The surface covered by the binder on RelE, an addiction module toxin from Alphaproteobacteria, centres on the toxin's N-terminal strand and C-terminal helix, where hydrophobic side chains lie among charged ones. The binder is a nanobody.

Target: MDFFRTKSYEKGLKRLAKLGASQADLDAIEPMIAANPETGDLIKGSGGLRKMRFAYGAAGKSGGGRTIYYVLIGEDQAYLLTAYPKVDKDDLSADELKMFKALIKELLK

Starting binder: EVQLVESGGGVVQPGGSLRLSCAASGFPVGSRNTYWYRQAAGIERELIASINVLELIKYVDSVKGRFTISRDNSENTMYLQMNSLRAEDTGLYYCAATKKPTRRPLSPPGYWGQGTLVTVSS

Folding the sequences together gives this model.
Amino acid sequence: MDFFRTKSYEKGLKRLAKLGASQADLDAIEPMIAANPETGDLIKGSGGLRKMRFAYGAAGKSGGGRTIYYVLIGEDQAYLLTAYPKVDKDDLSADELKMFKALIKELLK
Amino acid sequence: EVQLVESGGGVVQPGGSLRLSCAASGFPVGSRNTYWYRQAAGIERELIASINVLELIKYVDSVKGRFTISRDNSENTMYLQMNSLRAEDTGLYYCAATKKPTRRPLSPPGYWGQGTLVTVSS
């Protein structure tokens, strides 16, 4: 499976590292999606965006982190749209959802 | 008269950092998929990082978490920030770009730079 990242995802990884995520924690995100592309919950009204939870740091306290992604199953591709600690937010805002939906629409057309 | 000109290569100790630049002329750098490749002695040139026109980024596993690709559209320049350098990162580093605009993230490059040498040694 090929993984592609947005700038928002890259910024998210840096934020998670500042809050104690190890490189091993962050490196585990792609293998979890590759093992089961549908491991994340579908986000209602998103047109196929998924939210996967993951633990980071010591004991994974306070709910850990989130990855928002999209899988194009027929092409064996995953698009890593953003990542963040739960302490910053749990769900995407309406504006973030609209932005990522527009990106996926542009990508697929 | 498309040109890609790499700079910033040099000699650095293990654990060190370097920033490579790729100055583009003849096209806006943000209008193409752009790439960094490297070639070690006796080995085929390998893709190490890419950024496409939608700013979707891919790295090979050997550089993930250590290297960062970026672009500055106002300077028409692409960059590769290399941190935590290792002896196996030694090689000739090329920037490359697609000949045509494309939304497909891994389209083959059609333009190449001349390369800049990076040597990681004690």

Every structure and binding effect here is computed, not measured. Numbering runs sequentially along each chain, without an antibody scheme, and residues belong to the binder unless marked as the target's.

At the start, CDR2 lies along the target strand and reaches the helix, CDR3 meets target F4 and E106, and framework K64 pairs with target E30. Each round mutates the reference, the best design so far.

Round 1. If we make L56D, do we lose affinity?

Prediction: Yes, predicted affinity falls sharply. In CDR2, L56 rests against target Y79 and L107, whereas the aspartate variant has no reliable bound position. Burying a charge against these side chains probably costs hydration with nothing in return.

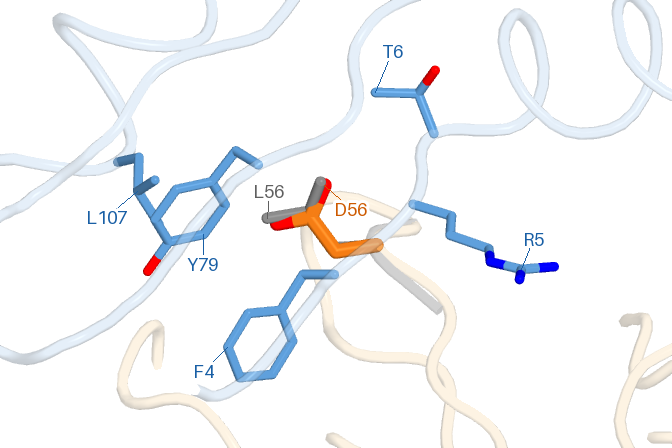
L56D overlaid on the reference pose near target F4, Y79 and L107, with the old side chain gray, the new one orange and target residues blue. In every panel, a dashed line is a polar contact in that particular model; the discussion ignores those that don't recur across predictions.

Round 2. Would ordering E55S+R103T give us a better binder?

Prediction: No, an equivalent one is expected, so the reference stays. CDR2 position 55 loses its salt bridge to target K7, and CDR3 position 103 now only grazes target E106 and L107, while L54 gains target L103. Neither original charge seems essential.

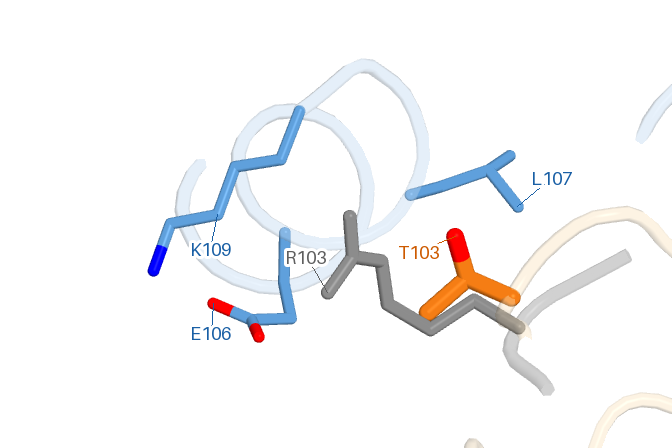
R103T beside target E106, L107 and K109.

Round 3. Should Y59R+R103E be considered a gain-of-binding variant?

Prediction: No, it loses much of its computed binding. Y59 in CDR2 only brushes target R5 and E10, and R103 lies against target E106; the variant cannot be placed reliably. Glutamate may repel target E106, though the new arginine could also contribute.

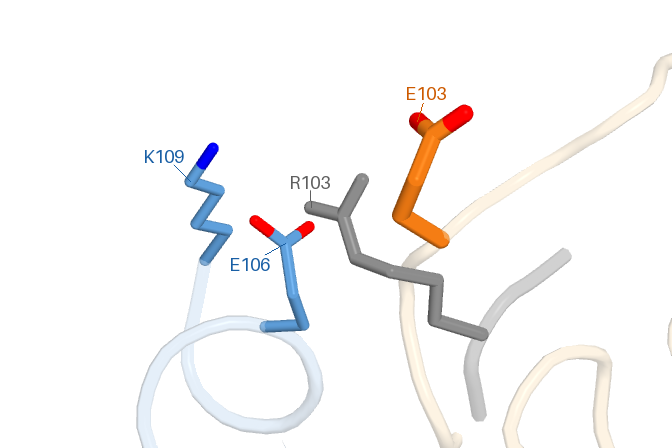
R103E near target E106 and K109.

Round 4. Does I57Q+R103E gain or lose affinity compared with the reference?

Prediction: It loses a great deal of modelled affinity. I57 in CDR2 shares a backbone hydrogen bond with target R5, but the variant's contacts are uncertain. Two large losses now involve R103E, suggesting charge repulsion without isolating it.

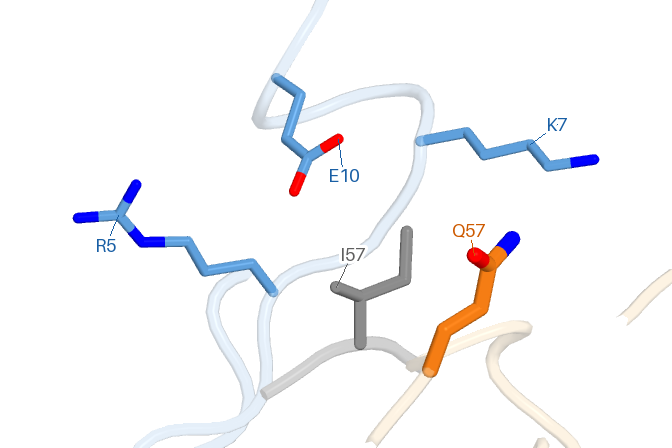
I57Q near target R5, K7 and E10.

Round 5. Would S107A bind less well than the reference?

Prediction: No, it is expected to bind about as well, and is not kept. Neither side chain at this CDR3 position holds a target contact. Elsewhere, L54 gains target L103 and D61 no longer sits near the like-charged target E30, without evident benefit.

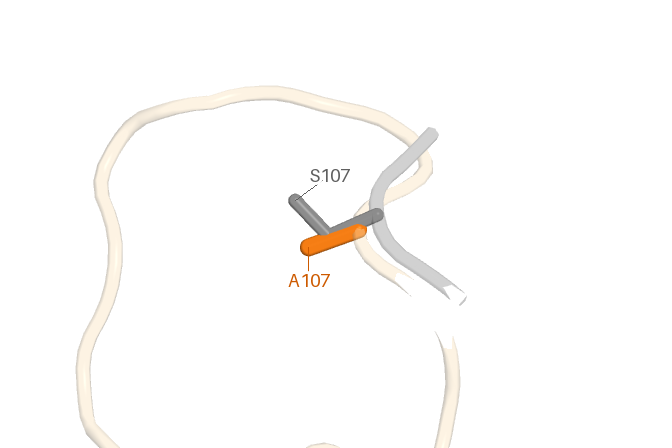
S107A, with no target residue close enough to draw.

Round 6. Do we lose affinity by making L54I?

Prediction: Yes, computed affinity falls. L54 in CDR2 leans on target E106 and L107, and the variant finds no convincing pose. Isoleucine is similarly hydrophobic but branches nearer the backbone, so shape probably matters against this helix.

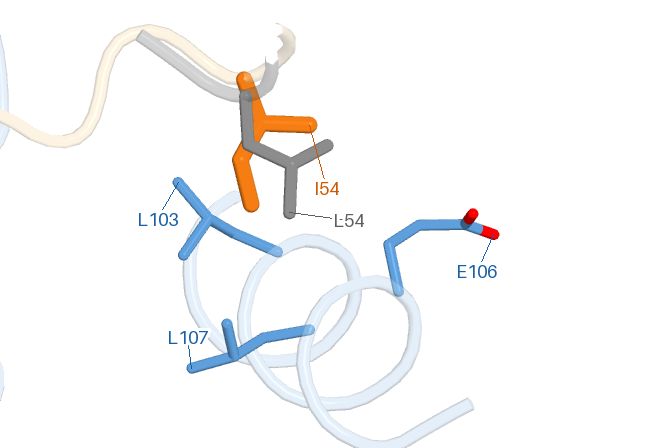
L54I facing target L103, E106 and L107.

Round 7. Would I57V+K58Y give us a better binder than we have now?

Prediction: Yes, a better binder is predicted, and it becomes the reference. V57 keeps the backbone bond and also nestles against target R5. In CDR2, Y58 gives up lysine's salt bridge to target D2 but lies against target D2 and F4. Its broad ring may cover the strand better, although either mutation could supply the gain.

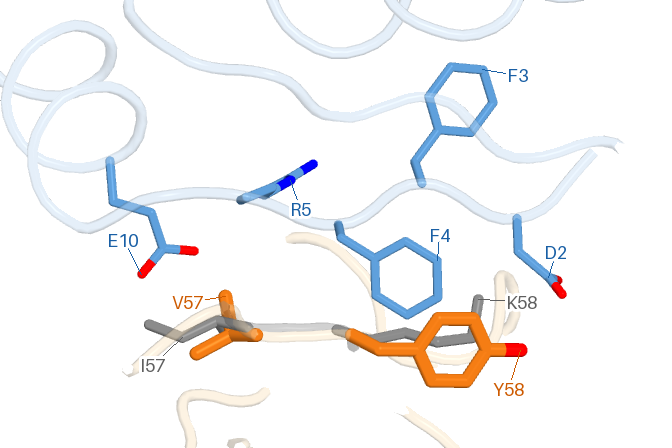
I57V+K58Y along target D2, F3, F4 and R5.

Round 8. Does L54I+V57I count as a gain-of-binding variant?

Prediction: No, it loses modelled binding. I54 touches target L103 and L107 just as leucine does, while I57 keeps only the backbone bond to target R5. Round 6 casts suspicion on L54I, though its contacts here do not explain the loss.

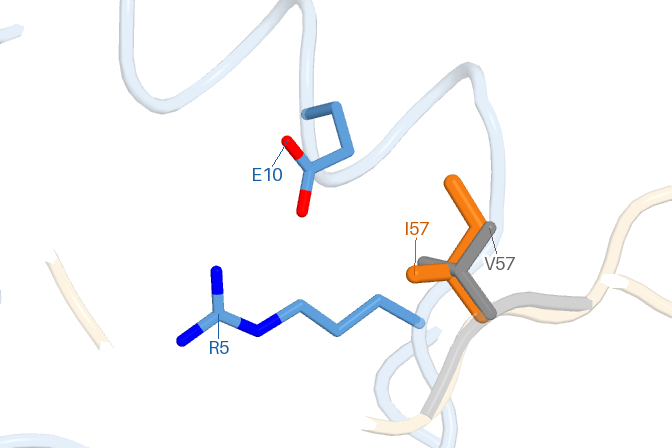
V57I beside target R5 and E10.

Round 9. Is affinity gained or lost with G30S+V57I?

Prediction: Neither; predicted affinity is conserved, and the reference stands. CDR1 position 30 makes no lasting contact either way, and I57 again gives up the packing against target R5. That packing appears dispensable, pointing to K58Y in round 7 and L54I in round 8 as the likelier causes.

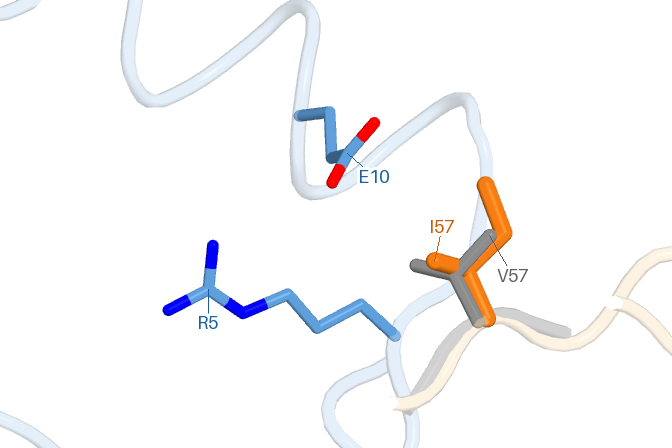
V57I with target R5 and E10.

Round 10. Would Y58T+L106T bind the target less well?

Prediction: Yes, it is predicted to bind far less well. Y58 and CDR3 residue L106 both press on target F4, and with two threonines no dependable pose emerges. Small polar side chains probably leave that ring poorly covered, but their separate effects are unknown.

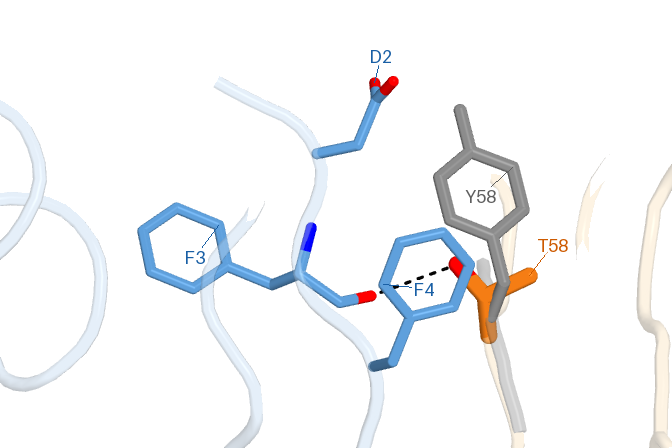
Y58T beside target D2, F3 and F4.

Round 11. If we make L56Y, does affinity drop?

Prediction: Yes, computed affinity drops steeply. L56 fits among target T6, Y79 and L107, while the variant has no trustworthy placement. Tyrosine is probably too bulky here, and its hydroxyl may be hard to bury.

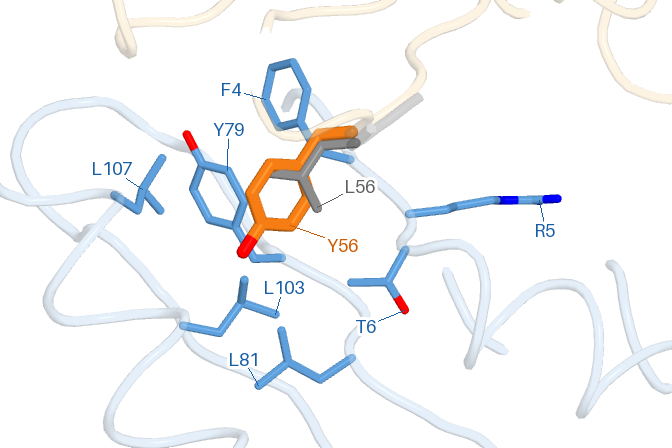
L56Y among target F4, T6, Y79 and L107.

Round 12. Would ordering L54I+Y58H get us a better binder?

Prediction: No, a worse one is expected. Both positions keep their partners, H58 adds a hydrogen bond to the backbone of target F3, and L56 and P105 gain contacts, so the contacts do not explain the decline. The recurring L54I may be responsible, leaving histidine's own effect unclear.

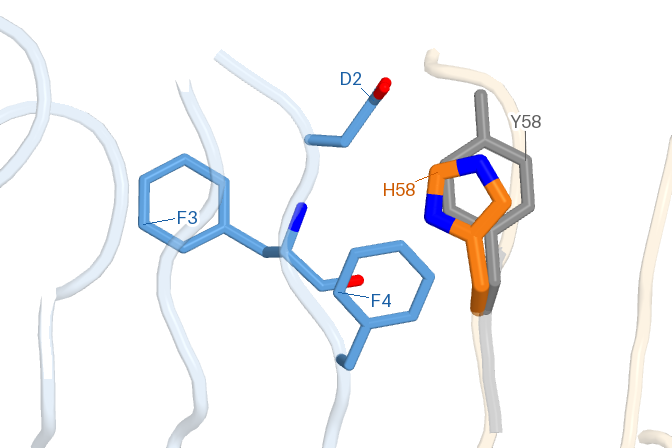
Y58H next to target D2, F3 and F4.

Round 13. Should we call Y58R+R103H a gain-of-binding variant?

Prediction: No, the modelled effect is neutral, and the pair is not kept. R58 still covers target D2 and F4 and adds a salt bridge to the former. H103 trades a salt bridge with target E106 for hydrogen bonds to its side chain and backbone. Both changes may be tolerated, or they may cancel.

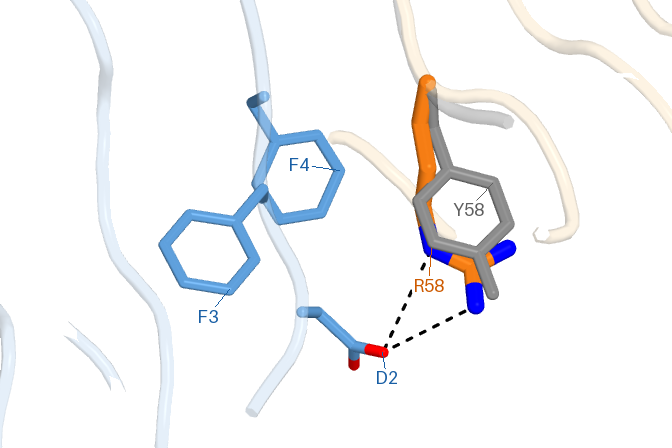
Y58R alongside target D2, F3 and F4.

Round 14. Does L56V gain or lose affinity against the reference?

Prediction: It gains predicted affinity and becomes the reference. Valine keeps target T6 and L107 and exchanges target Y79 for F4. In CDR3, P105 now reaches target Y79 and R104 hydrogen-bonds to the backbone of target L108, although L54 leaves target L103. A smaller hydrophobic residue may let CDR3 settle closer.

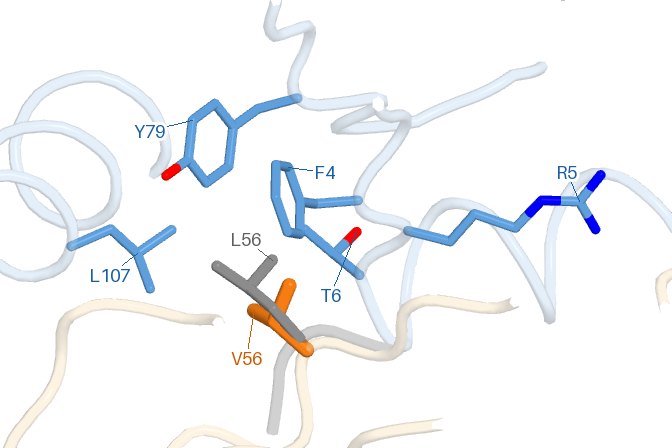
L56V among target F4, T6, Y79 and L107.

Round 15. Would K100E+R103H bind less well than the reference?

Prediction: No, it is expected to bind better, and both mutations carry forward. H103 stays against target E106, with a hydrogen bond replacing the salt bridge. CDR3 position 100 has no stable contact before or after. The contacts leave the gain unexplained; loop shape or longer-range electrostatics may contribute, and neither mutation is tested alone.

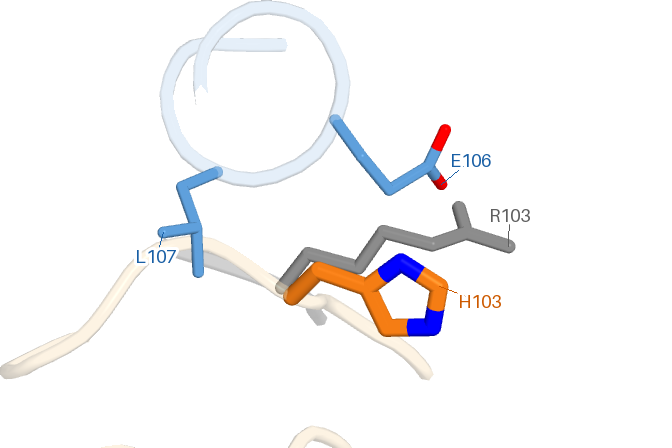
R103H beside target E106 and L107.

Round 16. If we make V57W+R104V, do we lose affinity?

Prediction: No, computed affinity holds, and the reference is unchanged. W57 keeps the backbone bond to target R5 but shifts its packing to target T6, K7 and E10. V104 meets target K109 instead of bonding to target L108, while L54 loses target L107 and P105 loses target Y79. Gains and losses plausibly balance.

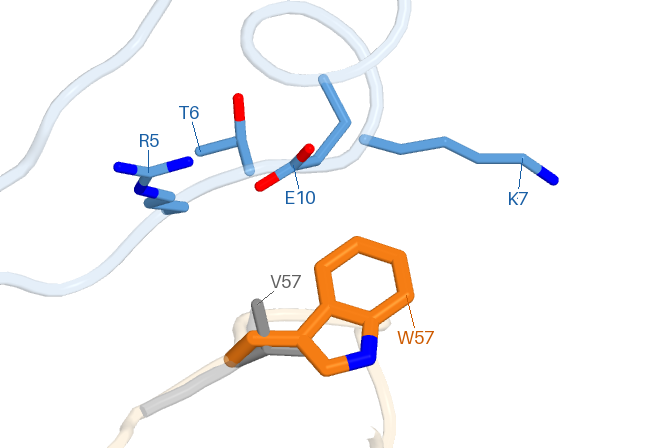
V57W near target R5, T6, K7 and E10.

The best design is that of round 15, L56V+I57V+K58Y+K100E+R103H, predicted to bind far better than the start through a confidently modelled interface.

Final binder: EVQLVESGGGVVQPGGSLRLSCAASGFPVGSRNTYWYRQAAGIERELIASINVLEVVYYVDSVKGRFTISRDNSENTMYLQMNSLRAEDTGLYYCAATKEPTHRPLSPPGYWGQGTLVTVSS

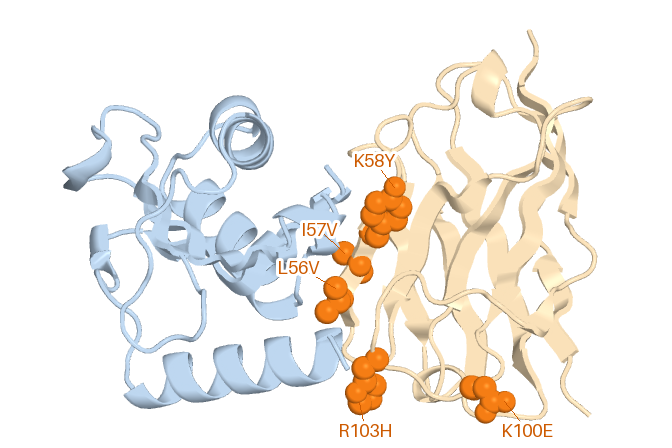
The final complex, with the target pale blue, the binder pale orange and the mutated side chains as orange spheres.

For this target, the predictions favor hydrophobic cover over target F4, Y79 and L107: leucine at binder position 54, compact valine at 56, and tyrosine, or possibly arginine, at 58, supported by P105 and L106. Position 57 bonds to the target strand through its backbone and appears to accept valine, isoleucine or tryptophan. Histidine at 103, facing target E106, is favored together with E100. The predictions argue against aspartate or tyrosine at 56, isoleucine at 54, paired threonines at 58 and 106 and, less certainly, a negative charge at 103.